# A nanobody against the N-terminal domain protein of U3 small nucleolar RNA-associated protein 6

The target was a U3 small nucleolar RNA-associated protein 6 N-terminal domain-containing protein from Mesangiospermae.

Target sequence: MADVVQYRLEKTLIELEDLERKGIFSRAELAEIVKKRRKFEYSLKRPSPLKQDYLTFIDYEKHLHQLRCLRARSIARELKESGTKKRLKKSVSDDAGILRILGIFRLAVMRFKGDIDLWFRYLEFCREHGHGRMKKV

Starting nanobody, numbered sequentially along the chain: QVQLQESGGGLVQAGGSLRLSCAVSGITSPIDSVYWYRQAPGKQRELVAIILSNGSTVYADSAKGRFTISRDNTKNTVYLQMDNLKPEDTAVYYCNAFIEMRSYWGQGTQVTVSS

The two are predicted to dock like this:
């Protein structure tokens, strides 16, 4: 069995290939994303990961998601202004950033179950982005 | 200790220009990426511009064509040149920098554009 960190990184490859195909990230940028994600994932595998380790990873993924969204909007605008009928298609990558952040939050609150501030951050993020997920709270 | 300090804000007439600076101190590693945000009274904080470690820039629609983000790595400073300012650009502007896998925020600088 490959280790859990490597397994989680491999599950994101489809998302990353989709982002490259859409022209949102270059291959060099994707390599850096994988490298940084690997470092974050291994920080969480330490015997005593800190709350800050989860929050820093979440913050990184939030910024990455914002960058993706801005680039996708820019590409969509250029396609529209060029007069072509081409449009960015919806795909697996459109929601992946939000789902990944939710996954990291879930791991964090399960490790720090009594941390009210962490739970509040998680629930607020769900309210803002993951509408269906609030039913499970 | 890492610190980010925004400066260059102030009061300006519509159509005018301002240049904001985000000076980073206390670092031993290069600045990776920098994000400029703004928050107007009663509104949520919104992203304005991004500059990545490779020099690539990305702009929100509200900023494109009017704002230019740049960086000077020898001074560890990132700039936001804001031209053709409009009253709706009135906000507190914040820089957020990634350094060694961590993000840091400045305290903000007020920009007020009068009509």
């Amino acid at each position: 069995m490959a280790d859990v960190v490597q397994y989680r990184l491999e599950k994101t490859l489809i998302e990353l290939e989709d982002l490259e195909r859409k022209g949102i990230f270059s291959r060099a940028e994707l390599a850096e994303i994988v490298k940084k994600r690997r470092k974050f994932e291994y920080s969480l595998k330490r015997p005593s990961p800190l709350k800050q380790d989860y929050l820093t990873f979440i913050d990184y993924e939030k910024h990455l998601h914002q960058l993706r969204c801005l680039r996708a909007r820019s590409i969509a605008r250029e396609l529209k202004e060029s007069g072509t009928k081409k449009r960015l298609k919806k795909s697996v990558s459109d929601d992946a950033g939000i789902l990944r952040i939710l996954g990291i939050f879930r791991l964090a609150v399960m490790r720090f179950k009594g941390d009210i501030d962490l739970w509040f951050r998680y629930l607020e993020f769900c309210r803002e982005h993951g509408h269906g997920r609030m039913k499970k709270v | 200790q890492v610190q980010l300090q925004e400066s260059g804000g102030g009061l300006v007439q519509a159509g005018g220009s301002l240049r904001l600076s985000c000076a980073v101190s206390g670092i031993t590693s290069p600045i990776d990426s920098v994000y400029w945000y703004r928050q107007a009274p009663g509104k949520q904080r919104e992203l304005v511009a991004i500059i990545l470690s490779n020099g690539s820039t990305v702009y929100a629609d509200s900023a494109k064509g009017r704002f230019t983000i740049s960086r000077d790595n020898t001074k560890n400073t990132v700039y936001l040149q804001m031209d053709n300012l409009k009253p709706e650009d009135t906000a507190v502007y914040y820089c957020n920098a990634f350094i060694e896998m961590r993000s840091y925020w400045g305290q903000g600088t007020q920009v007020t554009v009068s009509s």

All structures and changes in binding were predicted by computer, and none was measured in the laboratory.

## Binder loops facing the target's Lys36, Asp59 and His63

Round 1 combined Y35D, S56R and S103R, and the edited binder was predicted to bind far less strongly. The binder's Tyr35 had rested against the target's His63 and hydrogen-bonded to its backbone. Ser103 had bonded to the target's Asp59, while Ser56 only grazed its Arg71. The variant could not be placed reliably on the target. Losing the ring and crowding the interface with two long arginines may both have mattered, and the starting design remained the parent sequence.

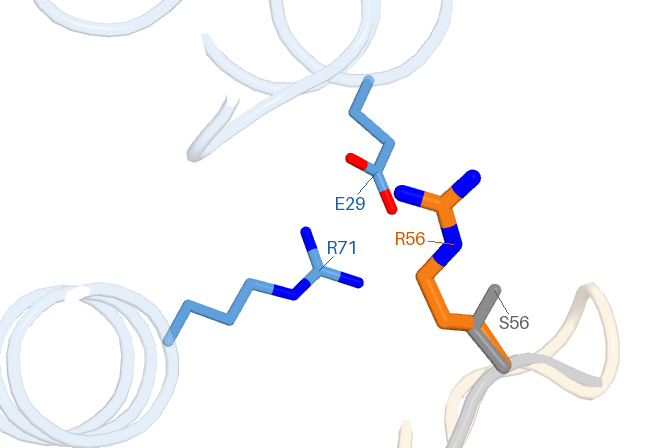
S56R is laid onto the earlier pose near the target's Glu29 and Arg71, with the old side chain gray, the new one orange and target residues blue. Only one of the repeated predictions is pictured each time, with dashes for its possible hydrogen bonds; the discussion ignores those that don't recur across predictions.

For the D32Q and S56N variant of round 2, binding was expected to be much weaker than that of the parent sequence. Asp32, in the binder's CDR1 loop, had formed a salt bridge with the target's Lys36, which neutral glutamine could not reproduce. No dependable complex emerged. The lost charge seemed a likelier cause than the change at the peripheral Ser56, although the two were not separated.

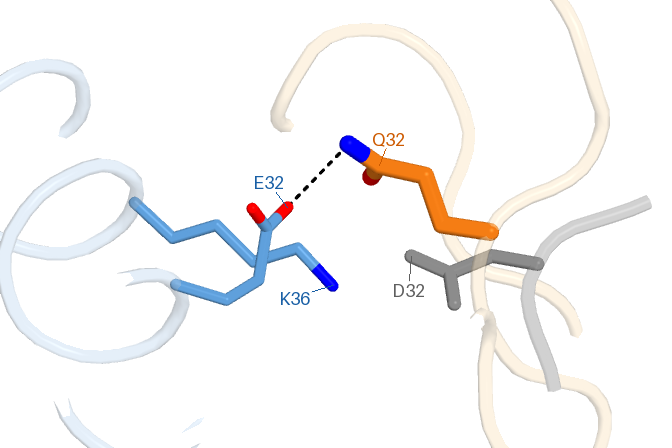
The binder's D32Q substitution is shown with the target's Glu32 and Lys36.

In round 3, predicted engagement of the target by the F98V variant waned. Phe98, in the binder's CDR3, had spread its ring across the target's Asp59, Tyr60 and His63, whereas valine only just reached His63. Because the substitution was made alone, it suggested that this stretch of helix needed a side chain with more reach and surface. Phenylalanine was retained.

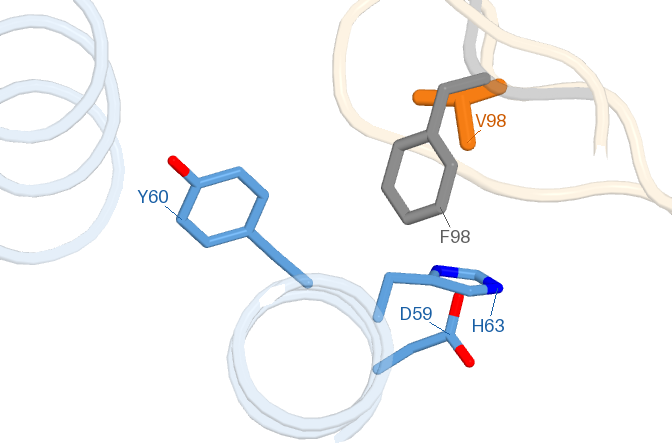
F98V is shown with the target's Asp59, Tyr60 and His63.

Round 4 introduced D32E, S56L and Y59S, and the modelled grip on the target was tighter than before. The binder's Glu32 preserved the salt bridge to the target's Lys36, and Leu56 lay against the target's Glu29. Ser59 made no lasting contact where tyrosine had brushed the target's Leu70.

Neighbouring contacts also changed. The binder's Ser53 gained a hydrogen bond to the target's Glu32, and its Leu47 and Ala60 met the target's Leu67 and Leu70, respectively. In exchange, the binder's Leu52 and Val58 left those leucines, and its Tyr37 lost a hydrogen bond to the target's Gln66. No single substitution could be credited, and all three entered the parent sequence.

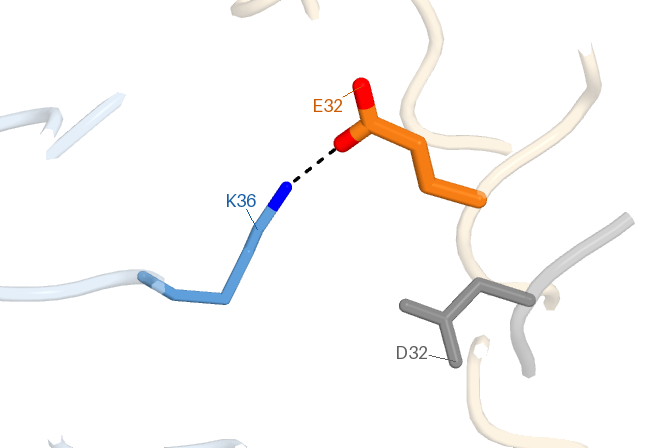
The binder's D32E substitution is shown with the target's Lys36.

## Aromatic side chains along the target helix

The Y35F substitution of round 5 was predicted to make the nanobody bind worse. Both rings sat against the target's His63, and the only contact lost was a distant one, between the binder's Asp61 and the target's Ser74. The contacts thus explained little. The hydroxyl may still have had a polar role, although its original backbone hydrogen bond was not evident in this parent sequence. Tyrosine stayed.

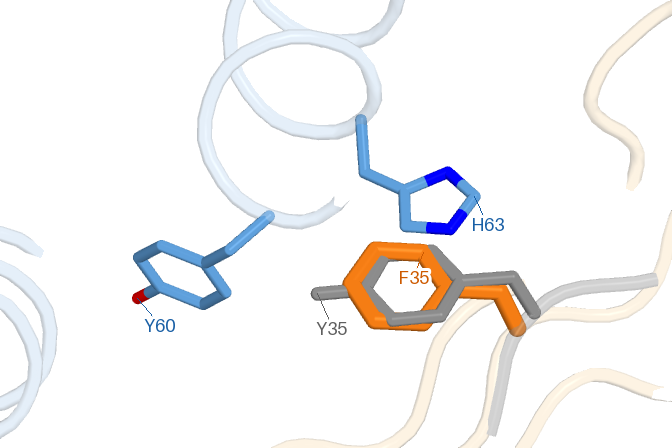
Y35F is shown with the target's Tyr60 and His63.

In round 6, the S59F variant was computed to be a better binder than the parent sequence. Serine at this CDR2 position had lacked a steady partner, and phenylalanine only skimmed the target's Leu70, too little to explain the gain clearly. The contact between the binder's Asp61 and the target's Ser74 disappeared here too, so its loss alone was unlikely to explain round 5. Phe59 was carried forward.

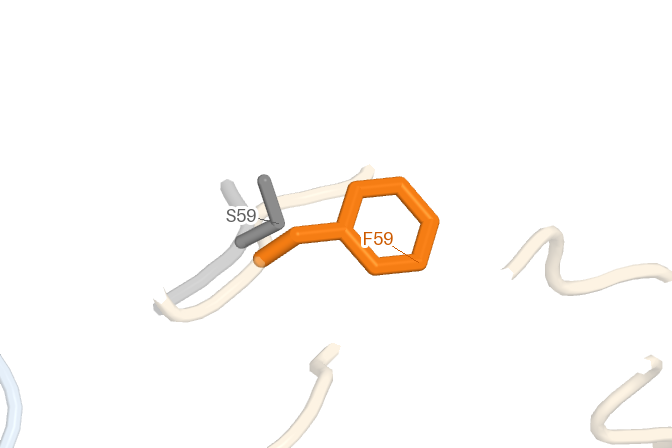
S59F is shown with no target residue near enough to be drawn.

Edited by E32D, F98W and S103V in round 7, the binder was predicted to bind far less strongly. Its Glu32 had paired with the target's Lys36, its Phe98 had covered the target's Phe40, Thr56, Asp59, Tyr60 and His63, and its Ser103 had hydrogen-bonded to that same Asp59. The variant found no convincing position. A larger ring and a lost hydroxyl may have been hard to accommodate together in this particular sequence, and the set was dropped.

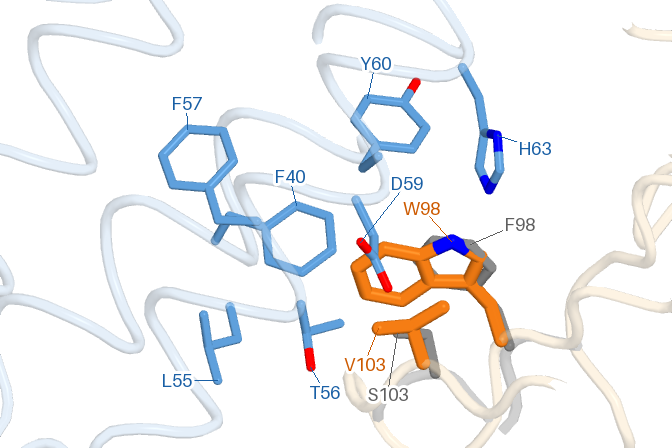
F98W and S103V are laid onto the earlier pose near target residues including Phe40, Asp59, Tyr60 and His63.

## The surroundings of the target's His63

For round 8, with L56S and N96D, binding was expected to be stronger than that of the parent sequence. The binder's Leu56 had by then been only grazing the target's Glu29, and the restored serine hydrogen-bonded to the target's Arg71. Asp96, like the asparagine before it, touched and hydrogen-bonded to the target's His63, but a carboxylate may have been the better partner for the imidazole.

The binder also shifted. Its Tyr35 regained the bond to the His63 backbone, and its Tyr37 left that histidine to bond with the target's Gln66. Its Ile50 met the target's Leu70, while its Leu47 withdrew from the target's Leu67. Either substitution could have driven the gain, and both were kept.

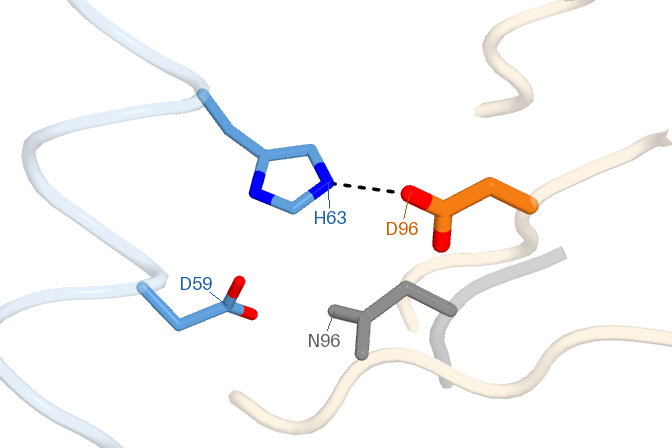
N96D is shown with the target's Asp59 and His63.

With Y35H in round 9, predicted engagement of the target fell sharply. The binder's Tyr35 had supplied both ring contact and a backbone hydrogen bond at the target's His63, and the variant had no well-defined placement. Histidine, although aromatic and able to donate a hydrogen bond, was probably too short to stand in for the phenol. It was not adopted.

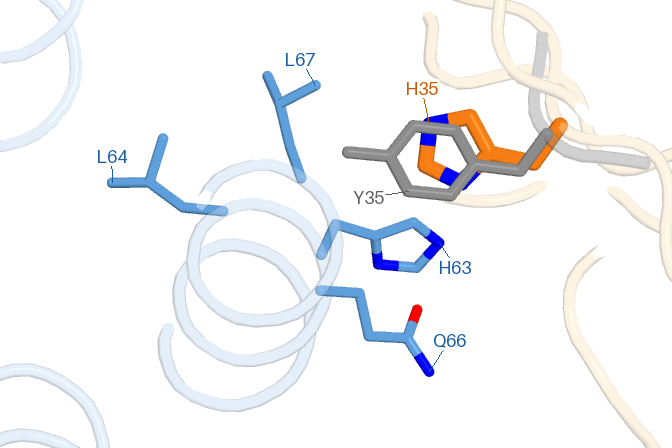
Y35H is laid onto the earlier pose beside the target's His63, Leu64, Gln66 and Leu67.

Round 10 brought together E32D, F98W, I99A and S103V, and the modelled grip tightened. In the parent sequence, Phe98 had been leaning only on the target's Tyr60, whereas Trp98 spanned the target's Phe40, Thr56, Asp59, Tyr60 and His63. The binder's Val103 settled against Asp59, which serine had lately only brushed. Its Asp32 kept the salt bridge to the target's Lys36, despite lying near the target's similarly charged Glu32, and its Tyr35 gained contact with the target's Leu67. Neither isoleucine nor alanine at binder position 99 touched the target steadily.

All four substitutions joined the parent sequence, although three had fared badly in round 7. The differences were Ala99 and the inherited Ser56 and Asp96. A smaller neighbour in the loop or the shifted pose may have made room for tryptophan, illustrating how the value of a substitution can depend on its surroundings.

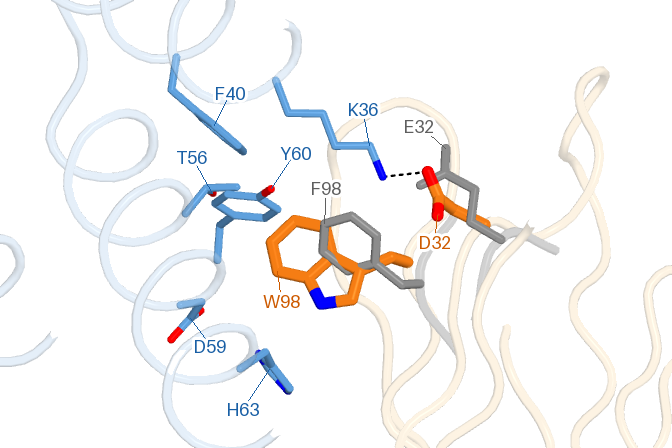
The binder's F98W and E32D are shown with target residues including Lys36, Phe40, Tyr60 and His63.

In round 11, the variant bearing S56W, F59Q and W98N was computed to be a much worse binder than the parent sequence. The binder gave up the serine that bonded to the target's Arg71, a ring lightly touching the target's Leu70 and Arg77, and the broad indole at position 98. No reliable pose remained, and the variant was discarded. Asparagine was plausibly too small, as valine had seemed in round 3, but it was not tested alone.

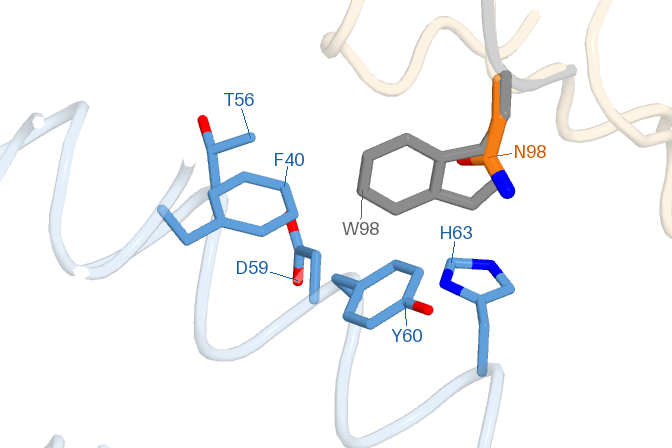
W98N is laid onto the earlier pose with the target's Phe40, Thr56, Asp59, Tyr60 and His63.

The Y35L substitution of round 12 was predicted to make the nanobody bind far worse. Tyr35 had lain against the target's His63 and Leu67 while bonding to the histidine's backbone. Leucine offered hydrophobic surface without a flat ring or a hydroxyl, and the complex became uncertain. Together with rounds 5 and 9, this suggested that both features of the retained tyrosine mattered.

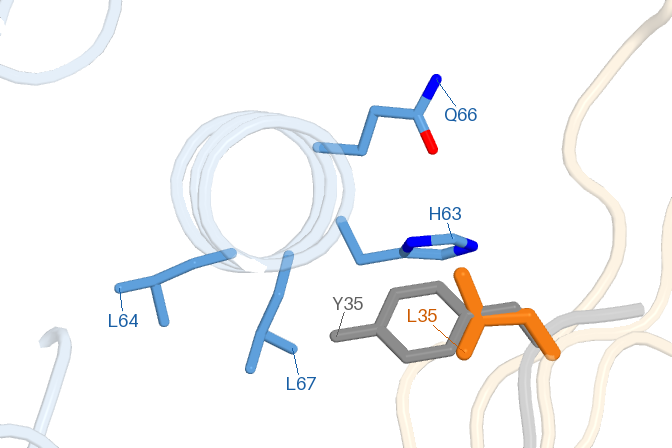
Y35L is laid onto the earlier pose beside the target's His63, Leu64, Gln66 and Leu67.

## CDR2 and the target's Leu67 and Leu70

When D32K, V58R and D96N were made in round 13, the binder was predicted to bind far less strongly. Lysine put a positive charge where the binder's Asp32 had paired with the target's Lys36. Arginine added another where Val58 had nestled against the target's Leu70 and Arg71. With no trustworthy pose, repulsion was only an inference, but it seemed a likelier cause than Asn96, which had bonded to the target's His63 in earlier designs. None of the three was kept.

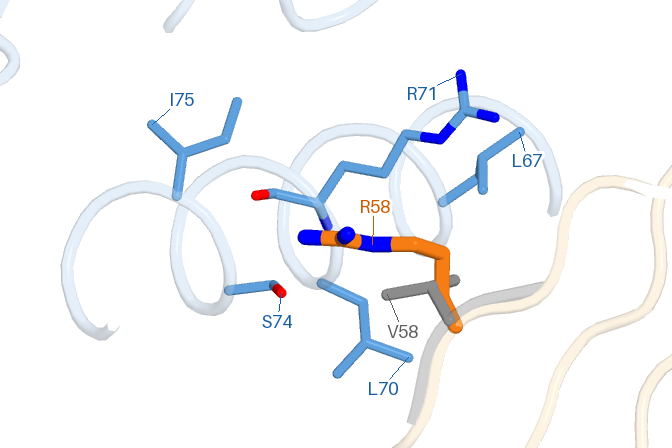
V58R is laid onto the earlier pose near target residues including Leu67, Leu70 and Arg71.

For the Y35F, L52V, D96G and V103F variant of round 14, expected binding was much weaker than that of the parent sequence. The binder lost two groups that had hydrogen-bonded to the target's His63, the Tyr35 hydroxyl and the Asp96 carboxylate. Its side chain facing the target's Leu67 became shorter, and the one facing the target's Asp59 became bulkier. Any of these could have contributed to the lack of a settled pose, and the parent sequence stood.

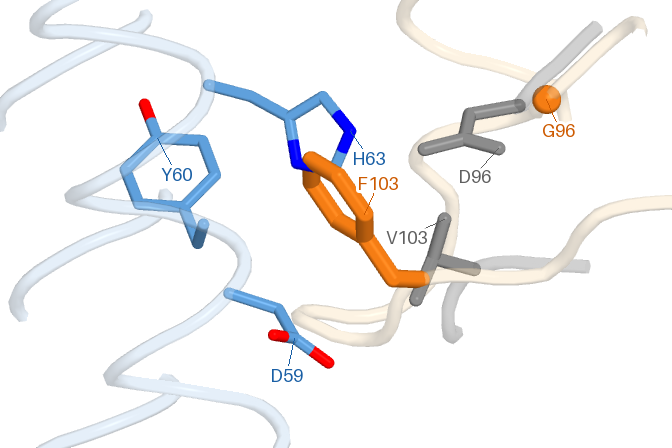
V103F and D96G are laid onto the earlier pose with the target's Asp59, Tyr60 and His63.

Round 15 made D32Y, I50L, D96Y and W98Q, and predicted engagement dropped steeply. Tyrosines replaced the binder's acidic partners for the target's Lys36 and His63, and glutamine replaced the indole. Leucine reshaped the side chain that had rested on the target's Leu67 and Leu70. The variant could not be positioned with confidence and was set aside, with too much changed to single out a cause.

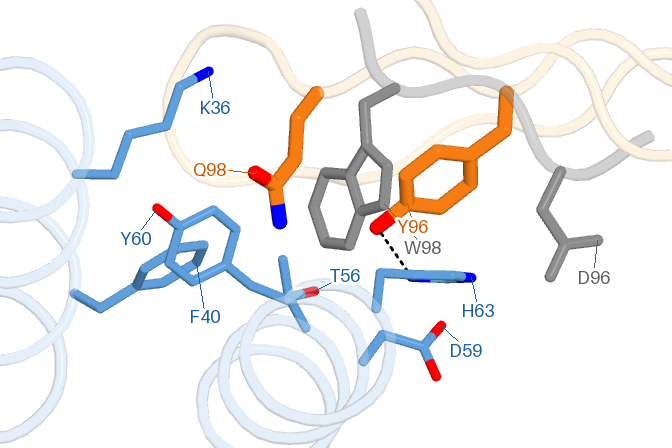
W98Q and D96Y are shown with target residues including Phe40, Asp59, Tyr60 and His63.

With D32H, Y35V, L52Y and W98F in round 16, the modelled grip was far looser than before. The binder left the surface around the target's Lys36, His63 and Leu67 for another site. Its His32 met the target's Arg106, its Val35, Tyr52 and Phe98 gathered around the target's Trp119, and Tyr52 hydrogen-bonded to that tryptophan and the target's Gly114 backbone. These new contacts probably reflected loss of the original fit more than a useful second site, and the variant was not retained.

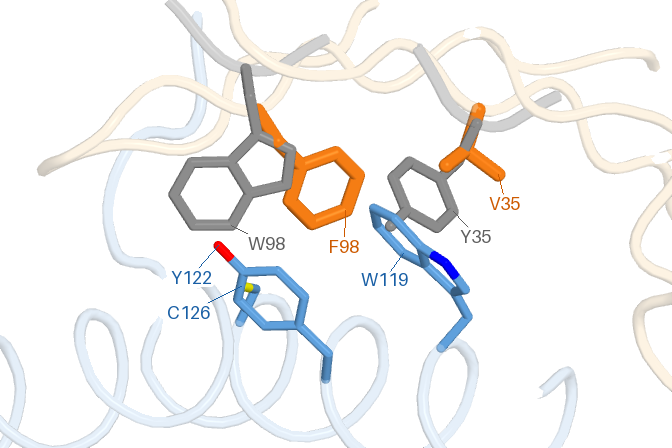
W98F and Y35V are shown with the old binder laid onto the new pose, near the target's Trp119, Tyr122 and Cys126.

In round 17, the L52F, M101R and R102Q variant was computed to be a far worse binder than the parent sequence. The binder's Met101 had lain among the target's Lys36, Lys39 and Phe40, where arginine may have been repelled by the lysines. Its Leu52 had contacted the target's Leu67, and its Arg102 had only skirted the target's Gln52 and Thr56. No clear pose was available to distinguish these effects, and the substitutions were dropped.

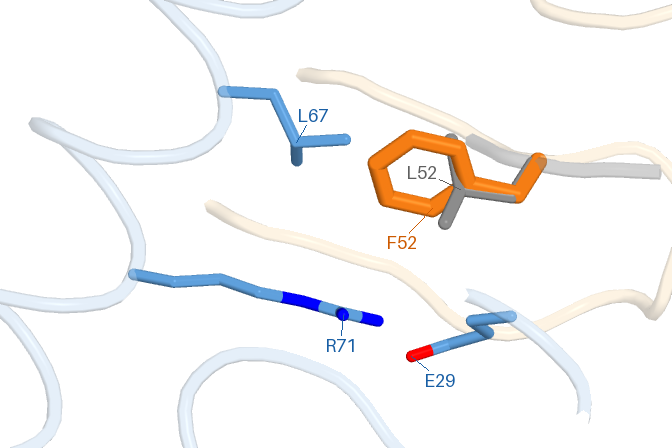
L52F is laid onto the earlier pose near the target's Glu29, Leu67 and Arg71.

## The whole interface

The best design came from round 10 and was predicted to bind far better than the starting nanobody, with a confidently modelled interface. Its net substitutions were Y59F, N96D, F98W, I99A and S103V, since positions 32 and 56 had returned to their original residues.

Final sequence: QVQLQESGGGLVQAGGSLRLSCAVSGITSPIDSVYWYRQAPGKQRELVAIILSNGSTVFADSAKGRFTISRDNTKNTVYLQMDNLKPEDTAVYYCDAWAEMRVYWGQGTQVTVSS

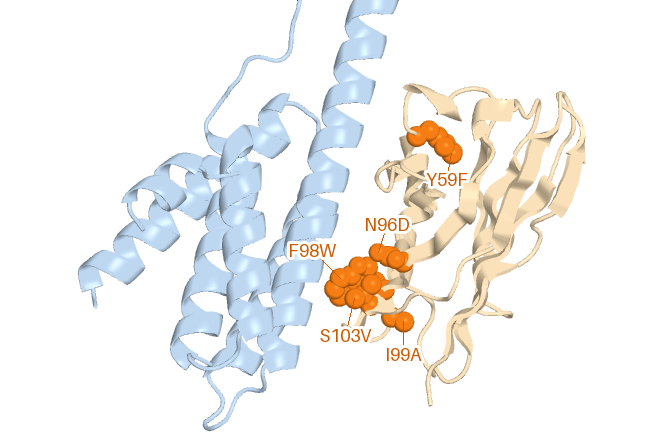
The final complex is shown with the target pale blue, the binder pale orange and side chains that differ from the start as orange spheres.

The predictions favored a binder centred on the target's His63, with tyrosine at binder position 35 reaching the backbone and a compact hydrogen-bonding residue, here aspartate, at 96. They favored a large aromatic at 98 over the target's Phe40 and Tyr60, with tryptophan succeeding in the company of Asp96, Ala99 and Val103. Farther along the helix, the binder's aliphatic Leu47, Ile50, Leu52 and Val58 covered the target's Leu67 and Leu70.

Around this core, the favored designs kept an acidic residue at 32 and an uncharged methionine at 101 beside the target's Lys36. In the best design, the binder's Tyr37, Asn54, Ser56 and Asp61 also made polar links to the target's Gln66, Glu29, Arg71 and Arg77, respectively, though none was tested alone. The predictions argued most directly against replacing Tyr35 or shrinking position 98 to a nonaromatic residue. On the weaker evidence of combined substitutions, they also disfavored placing new positive charges opposite the target's Lys36, Lys39 and Arg71.